User: The target is a bacterial VOC domain-containing protein.

Target sequence: MSLKFSPGKNIAIKVPNHEFEQTVAFYADILGLTRLSLQDVDAVDSVAFEFGDKNLWIDAVDNLSQAEVWLEIATNSIEEAANYLEQKGVSRRDKIEPLPSGLKGFWISSPTNIIHLIHEEPVSR

Starting nanobody, numbered sequentially along the chain: QVQLQESGGGLVQAGGSLRLSCAASGTISSSDIMGWYRQAPGKEREFVAAIRSATFIKYADSVKGRFTISRDNAKNTVYLQMNSLKPEDTAVYYCAVIRKYWFGDSLEYYWGQGTQVTVSS

Predicted structure:
Amino acid sequence: MSLKFSPGKNIAIKVPNHEFEQTVAFYADILGLTRLSLQDVDAVDSVAFEFGDKNLWIDAVDNLSQAEVWLEIATNSIEEAANYLEQKGVSRRDKIEPLPSGLKGFWISSPTNIIHLIHEEPVSR
Amino acid sequence: QVQLQESGGGLVQAGGSLRLSCAASGTISSSDIMGWYRQAPGKEREFVAAIRSATFIKYADSVKGRFTISRDNAKNTVYLQMNSLKPEDTAVYYCAVIRKYWFGDSLEYYWGQGTQVTVSS
Repeated sequence: MSLKFSPGKNIAIKVPNHEFEQTVAFYADILGLTRLSLQDVDAVDSVAFEFGDKNLWIDAVDNLSQAEVWLEIATNSIEEAANYLEQKGVSRRDKIEPLPSGLKGFWISSPTNIIHLIHEEPVSR
Repeated sequence: QVQLQESGGGLVQAGGSLRLSCAASGTISSSDIMGWYRQAPGKEREFVAAIRSATFIKYADSVKGRFTISRDNAKNTVYLQMNSLKPEDTAVYYCAVIRKYWFGDSLEYYWGQGTQVTVSS
């Protein structure tokens, strides 16, 4: 199986805490994008929208002075991707945000310091 | 693994105050949300308050202006100051840690055992 990279499903806009509600209102109320259902919407500091064939996430984070876009790249082999990217000198960012147990993935920085999740997609997705 | 221990519940007269505390053991990140939920007999567990940081705090409408949530990251402890208590605030109060993950609707909840708050008229 040849190592492959393809665009992932998720795009995240990380925003400063004080910009979260107005950003959600912009996409939901002004642009009228369809909000995906989230559990516990009152407590959660993240909202997702349908965005063509992508999910667009608005995530509030601490210690951010300006919004950032984080991207997702899918691969067919997480272990081969990790080795390949290491050989190419790509910077790992493993501590920038936790991943759920059992998810095959890791974080990297692009040369312009844009955060990407690299993950191996489940077969049934 | 996160374990949570609530304290500070009890019996109080209407109009009174209580302060709940919840200490977390295990690994807690500053990006994790800490919060309080409550469940009255025969009702579903409902959201009360949540905090991630001093600049990201959420309250249920029914408690705004009466309850104040705060967090001490050095002690991994969240507090709920409950003022102007009403009989309808009577419930078991649960501490929660909510860890969100980028992938879609993936949230992890860690729950305490709960502490009883009873507000007598």

Expert: All structures and binding effects discussed here are predicted by computation, not measured.

User: The first step is Ile98→Leu in the nanobody's CDR3, where the isoleucine only grazes target Asp40 and Ala43. What happens?

Expert: The modelled interface improves, and this design becomes the template for further edits. Leu98 merely brushes target Val41, but the nanobody shifts: its Ala50 and Phe56 reach target Val44, while its Tyr37 leaves target Asp40. The gain probably comes from this reseating more than from leucine's own contact.

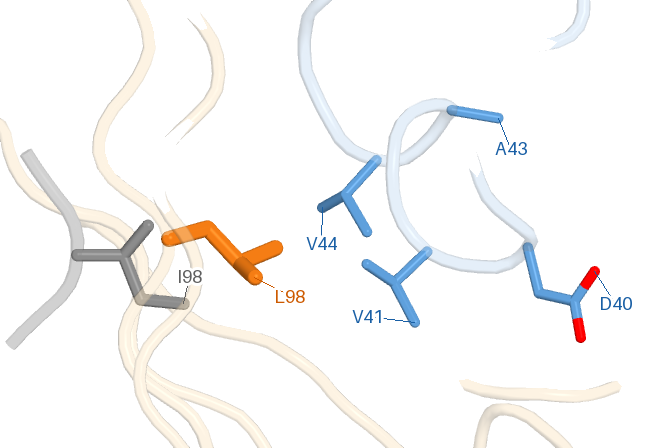
Ile98→Leu near target Asp40, Val41, Ala43 and Val44, with the old side chain gray, the new one orange and target residues blue. These views use one predicted model apiece and draw its polar contacts as dashes; the text counts only contacts that most of the models share.

User: In CDR2, Phe56 lies against target Asn17, Val44, Asp45 and Ala60. What about Phe56→Met?

Expert: The modelled interface deteriorates, so phenylalanine stays. Methionine trades target Ala60 for Phe20, and the nanobody's Ser53 loses its hydrogen bond to target Asp62. A rigid ring may brace CDR2 better than a flexible chain.

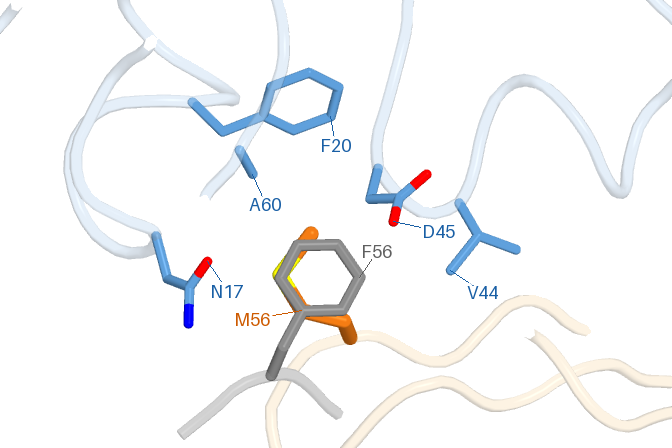
Phe56→Met among target Asn17, Phe20, Val44, Asp45 and Ala60.

User: Nearby, Lys58 touches target Val44 and hydrogen-bonds to its backbone. How does Lys58→Ile fare?

Expert: It makes the modelled interface deteriorate and is dropped. Isoleucine still touches Val44 but cannot supply that hydrogen bond. It also removes a positive charge, which probably suits this acidic surface.

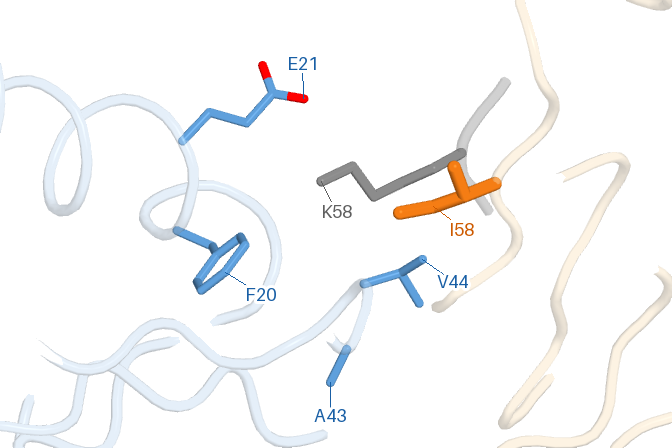
Lys58→Ile with target Phe20, Glu21, Ala43 and Val44.

User: Neither Asp105 nor Ser106 in CDR3 has a stable contact with the target. What do Asp105→Tyr and Ser106→Phe do together?

Expert: The modelled interface improves, and both join the template. Tyr105 rests against target Trp57 and hydrogen-bonds through its backbone to target Gln39, while Phe106 meets target Pro100. Added nonpolar contact and the removal of a negative charge could both help, though neither edit can take the credit alone.

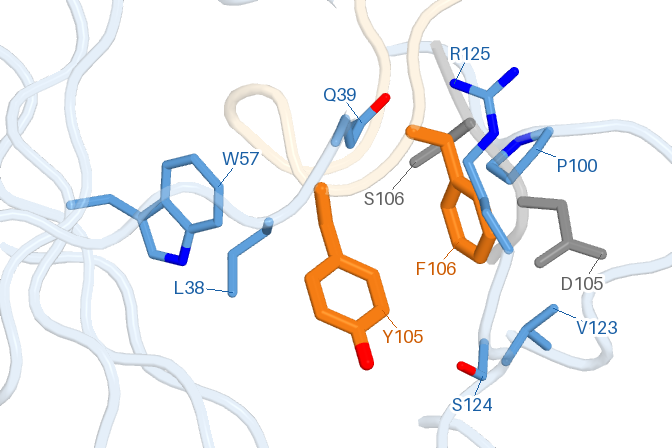
Asp105→Tyr and Ser106→Phe near target Leu38, Gln39, Trp57 and Pro100, with the old nanobody laid onto the new pose.

User: Next along CDR3, Leu107 contacts target Gln39 and Ala43. What comes of Leu107→Trp?

Expert: The modelled interface deteriorates sharply, so leucine remains. Tryptophan instead touches and hydrogen-bonds to target Asp42, while the nanobody's Ile33, Ala50 and Ser53 all lose contacts. The large ring seems to fit beside this target loop only by unsettling the rest.

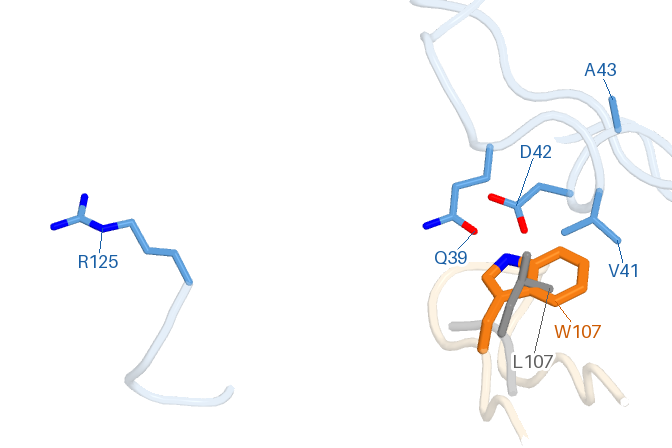
Leu107→Trp beside target Gln39, Val41, Asp42 and Ala43.

User: Gly104, also in CDR3, just skims target Gln39, Ser46 and Trp57. And Gly104→Ala?

Expert: The deterioration in the modelled interface is large, and the edit is discarded. Alanine reaches target Trp57, but the pose moves, and the nanobody's Ala50 and Ser53 lose their contacts with target Val44 and Asp62. The loop may need glycine's small size or its unusual backbone freedom.

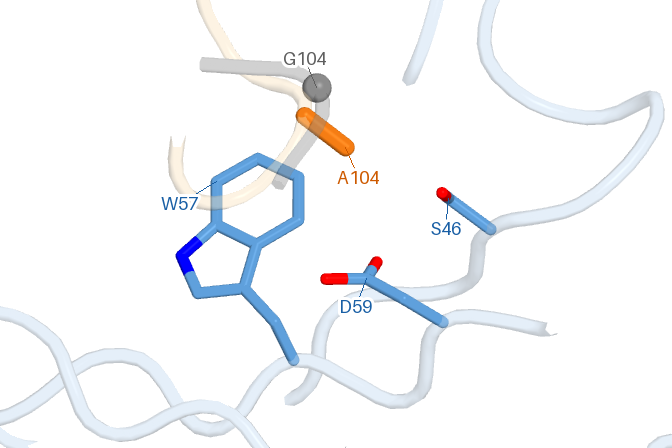
Gly104→Ala near target Ser46, Trp57 and Asp59.

User: Glu108 in CDR3 makes no lasting contact with the target. Does Glu108→Leu matter?

Expert: The modelled interface is essentially unchanged, and the template keeps glutamate. Leucine finds no partner either, so its nonpolar surface apparently has nothing to cover.

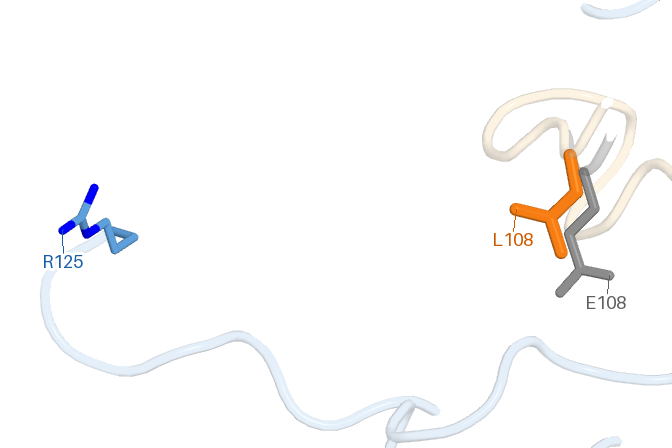
Glu108→Leu, shown with target Arg125.

User: In the current template, Lys58 simply leans on target Val44. What does Lys58→Glu do?

Expert: The modelled interface deteriorates badly, so lysine stays. Glutamate still touches Val44, but the nanobody's Ile33, Ala50 and Ser53 lose contacts. Repulsion from the target loop bearing Asp40, Asp42 and Asp45 is a likely cause, consistent with charge reversal costing more than the neutral isoleucine did.

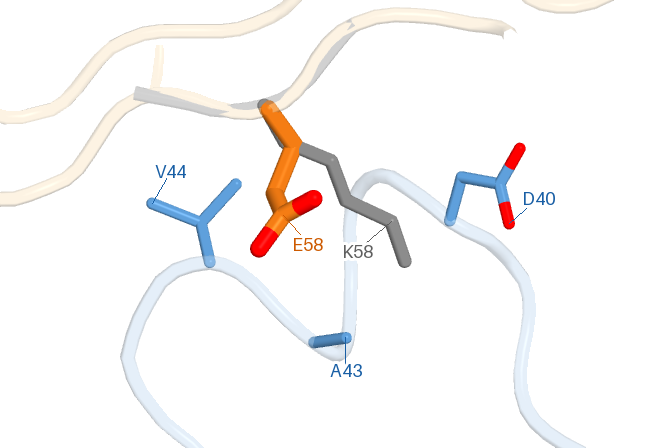
Lys58→Glu near target Asp40, Ala43 and Val44, with the old nanobody laid onto the new pose.

User: In CDR3, Tyr101 covers target Pro98, Leu99 and Pro100. Trp102 hydrogen-bonds to target Glu72 and lies against it, Leu103, Leu117 and His119. How about Tyr101→Leu with Trp102→Tyr?

Expert: Together they make the modelled interface deteriorate, and neither is kept. Leu101 loses target Leu99. Tyr102 hydrogen-bonds to target Asn10, Glu72 and His119, but the nanobody's Phe103 loses its links to target Lys14 and Ser46. The smaller residues may seat the loop less well, though their effects cannot be separated.

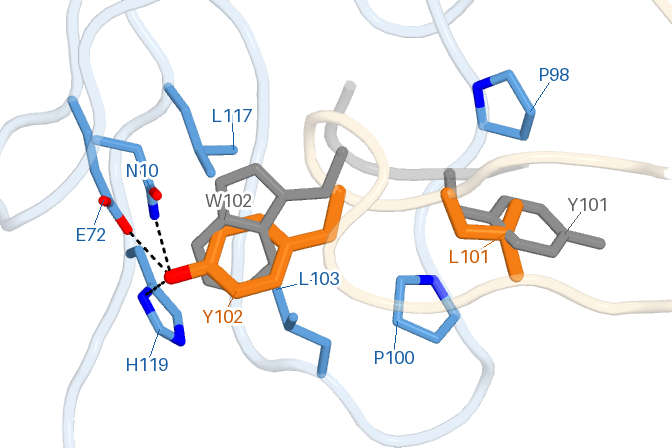
Tyr101→Leu and Trp102→Tyr among target Asn10, Glu72, Pro98, Pro100, Leu117 and His119.

User: What if Trp102→Gln alone replaces the ring that sits against target Glu72, Leu103, Leu117 and His119?

Expert: The modelled interface deteriorates severely, and tryptophan is retained. Glutamine moves toward target Trp70 and Trp107 and hydrogen-bonds to target Lys14 and Glu97, abandoning the original contacts. Those new bonds apparently cannot make up for a broad ring covering the leucines.

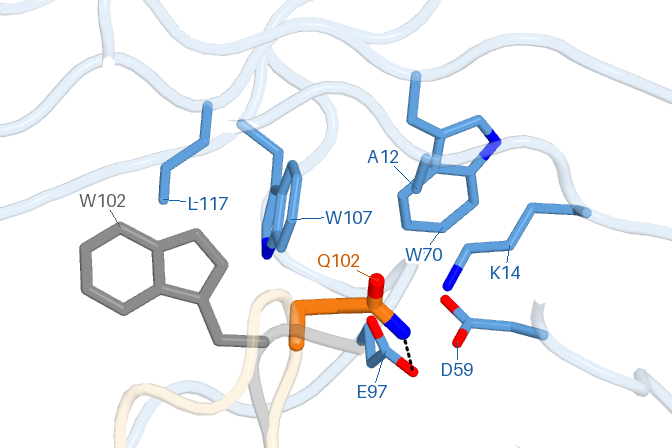
Trp102→Gln near target Lys14, Trp70, Glu97, Trp107 and Leu117.

User: Phe106 touches target Pro100, and Leu107 touches target Gln39 and Ala43. What follows from Phe106→Thr with Leu107→Ile?

Expert: The modelled interface holds about level, and the template stands. Both replacements keep the same partners, although the nanobody's Lys100 loses a hydrogen bond to the backbone of target Asp45. In this pairing at least, position 106 seems not to need a ring, and isoleucine can stand in for leucine.

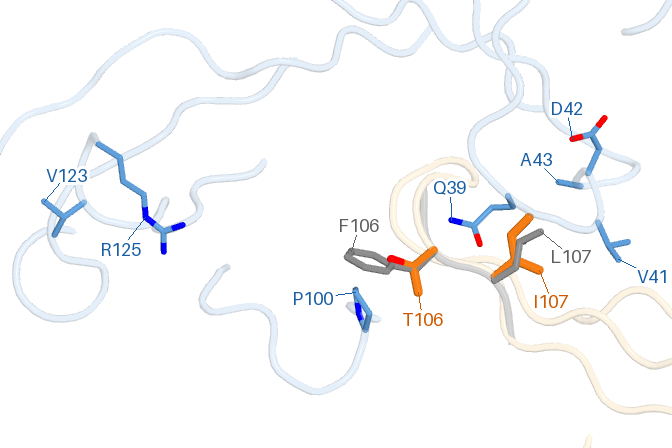
Phe106→Thr and Leu107→Ile near target Gln39, Ala43 and Pro100.

User: Arg52 in CDR2 forms salt bridges with target Asp45 and Asp62, and hydrogen-bonds to target Asn17 and the Ala60 backbone. What is the effect of Arg52→Ser?

Expert: The modelled interface deteriorates, so arginine stays. Serine keeps only a contact with target Asp45. Short and uncharged, it cannot span the aspartates, which probably explains the loss.

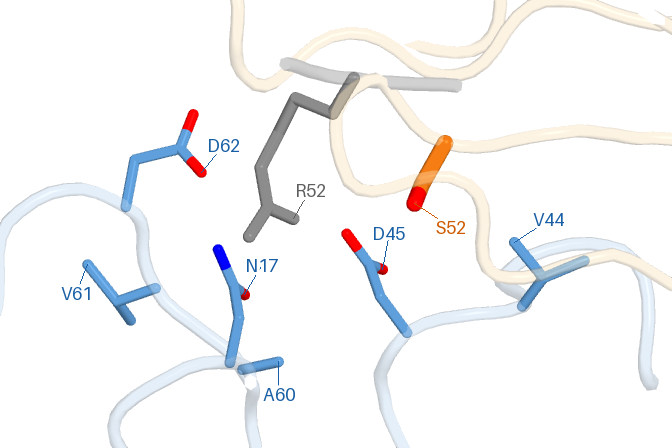
Arg52→Ser among target Asn17, Asp45, Ala60 and Asp62.

User: Beside Trp102 and its site around target Glu72 and Leu117, Phe103 nestles among target Asn10, Ala12, Lys14, Trp57, Trp70 and Trp107, its backbone bonded to Ser46. What about Trp102→Phe with Phe103→Pro?

Expert: This pair makes the modelled interface deteriorate and is set aside. Pro103 touches only target Asn10, and proline has no backbone NH to donate. Phe102 takes over target Ala12, Trp70 and Trp107 but leaves target Leu103 and His119. One ring seems to be covering part of what two covered before, though neither edit is isolated.

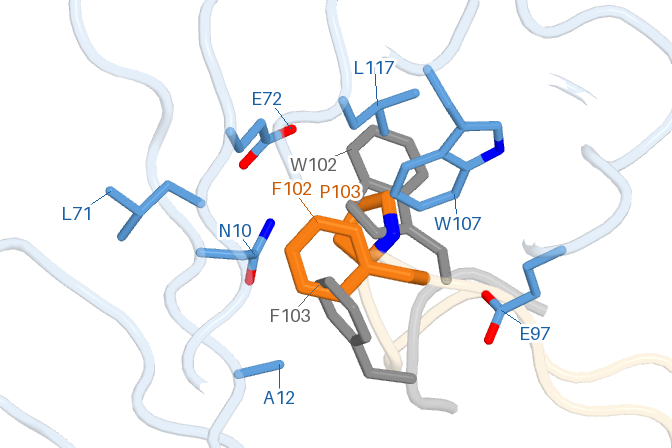
Trp102→Phe and Phe103→Pro near target Asn10, Ala12, Glu72, Trp107 and Leu117.

User: Phe56 now contacts target Asn17, Phe20, Val44, Asp45 and Ala60, while Tyr105 engages target Trp57 and Gln39. How do Phe56→Ile and Tyr105→Asp turn out?

Expert: The modelled interface deteriorates steeply, and both are rejected. Ile56 misses target Phe20, Asp105 has no stable partner, and the pose shifts, breaking the salt bridge from the nanobody's Lys100 to target Asp59. Losing both rings while adding negative charge plausibly hurts, but each edit's share is unknown.

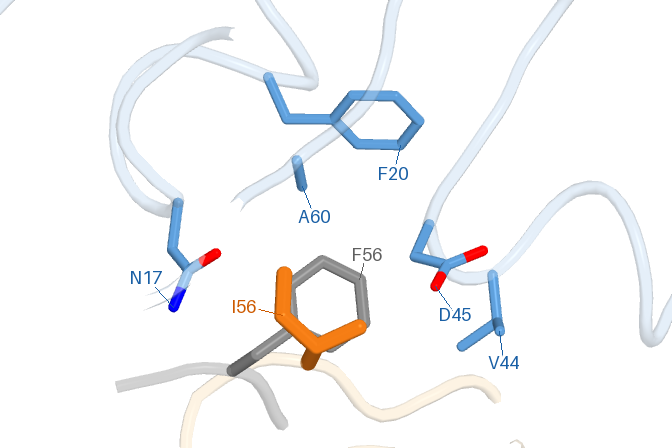
Phe56→Ile among target Asn17, Phe20, Val44, Asp45 and Ala60.

User: What does Leu107→Asn do where the leucine meets target Gln39 and Ala43?

Expert: Here the modelled interface deteriorates, and leucine is kept. Asparagine holds on to target Gln39 but loses Ala43, and the nanobody's Phe56 parts from target Phe20. Taken with tryptophan and isoleucine, this suggests a preference for a medium-sized nonpolar side chain.

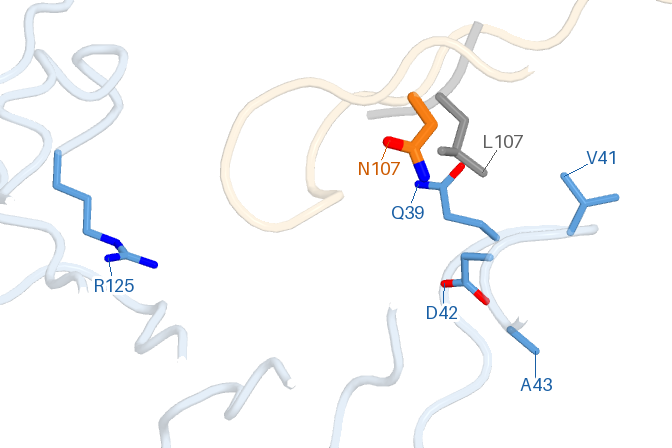
Leu107→Asn beside target Gln39, Val41, Asp42 and Ala43.

User: And Gly104→Tyr, at the glycine that lightly brushes target Gln39, Ser46 and Trp57?

Expert: The modelled interface deteriorates heavily, so glycine remains. Tyrosine contacts target Ala43, Ser46 and Trp57 and hydrogen-bonds to target Asp45, but the nanobody's Lys100 loses its bonds to target Asp59 and the Asp45 backbone. Since alanine is also costly, even a small side chain probably disturbs this part of the loop.

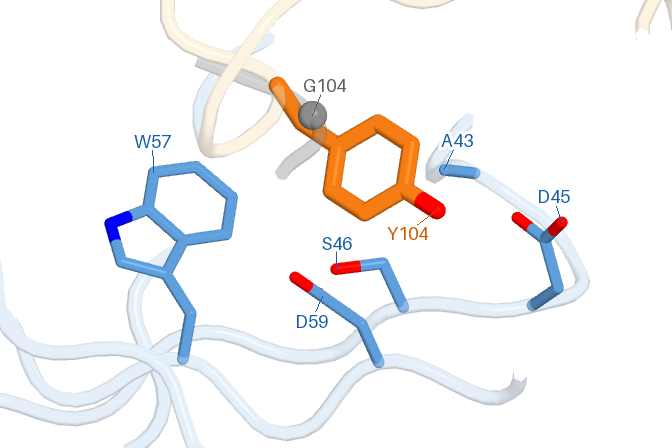
Gly104→Tyr among target Ala43, Asp45, Ser46, Trp57 and Asp59.

User: Glu108 still has no regular partner on the target. What happens with Glu108→Asp?

Expert: There is no appreciable change in the modelled interface, and the edit is not adopted. Aspartate also stays clear of the target. As with leucine, this position seems to contribute little.

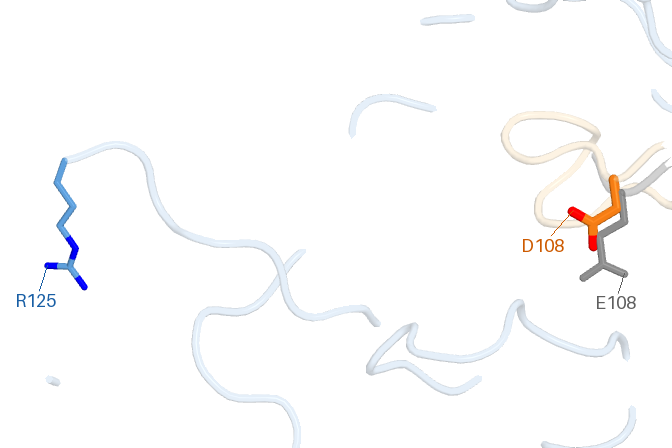
Glu108→Asp, shown with target Arg125.

User: In CDR1, Ile33 presses against target Val44 and Asp45. How does Ile33→Ser fare?

Expert: The modelled interface improves, and serine enters the template. It only grazes those residues, while the nanobody's Leu107 gives up side-by-side contact with target Gln39 and gains Val41 and Asp42. A smaller, polar residue may let this acidic loop settle more comfortably, though the contacts do not fully explain the gain.

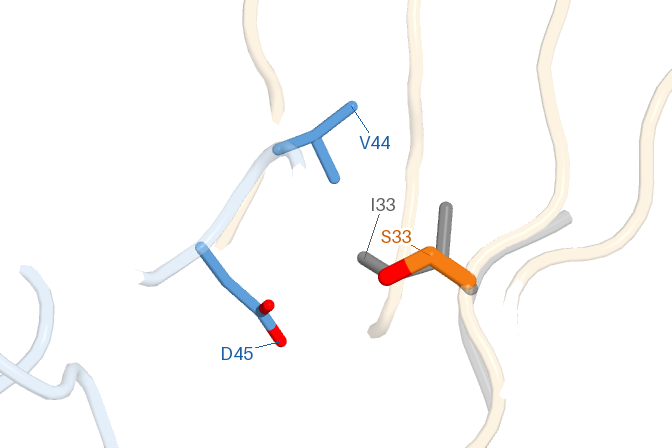
Ile33→Ser beside target Val44 and Asp45.

User: Which design is best overall, and what does this target want from a binder?

Expert: The best carries Ile33→Ser, Ile98→Leu, Asp105→Tyr and Ser106→Phe. Its modelled interface is greatly improved over the start and is predicted with confidence.

Its sequence: QVQLQESGGGLVQAGGSLRLSCAASGTISSSDSMGWYRQAPGKEREFVAAIRSATFIKYADSVKGRFTISRDNAKNTVYLQMNSLKPEDTAVYYCAVLRKYWFGYFLEYYWGQGTQVTVSS

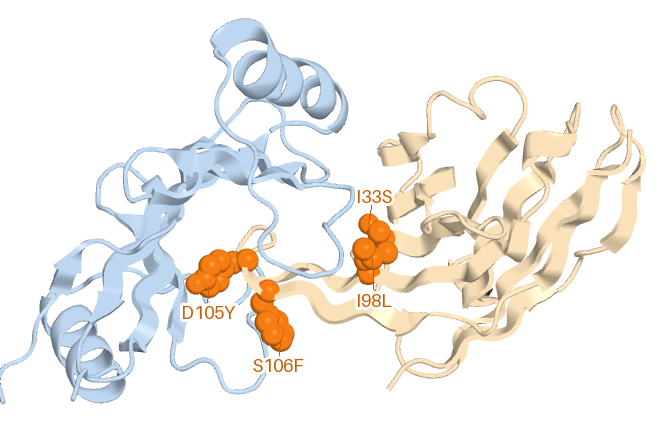
The whole final complex, with the target pale blue, the nanobody pale orange and side chains that differ from the start as orange spheres.

The predictions favor an aromatic CDR3: Trp102 against target Glu72 and Leu117, Phe103 among target Trp57, Trp70 and Trp107, Tyr101 over target Pro98 to Pro100, and Tyr105 beside target Trp57. Of these, only Trp102 is tested alone. In CDR2, they favor the Phe56 ring near target Phe20 and Val44.

They also favor positive charge facing the acidic surface, with Arg52 bridging target Asp45 and Asp62 and Lys58 near target Val44. Lys100, never edited, pairs with target Asp45 and Asp59.

Elsewhere, the predicted preference is for glycine at nanobody position 104, a medium-sized nonpolar residue at 107, leucine at 98 and a small serine at 33, while 108 and perhaps 106 are tolerant. The changes to avoid are negative charge at 58, a side chain at 104, bulk or polarity at 107, and giving up the anchoring rings or Arg52, even for new hydrogen bonds.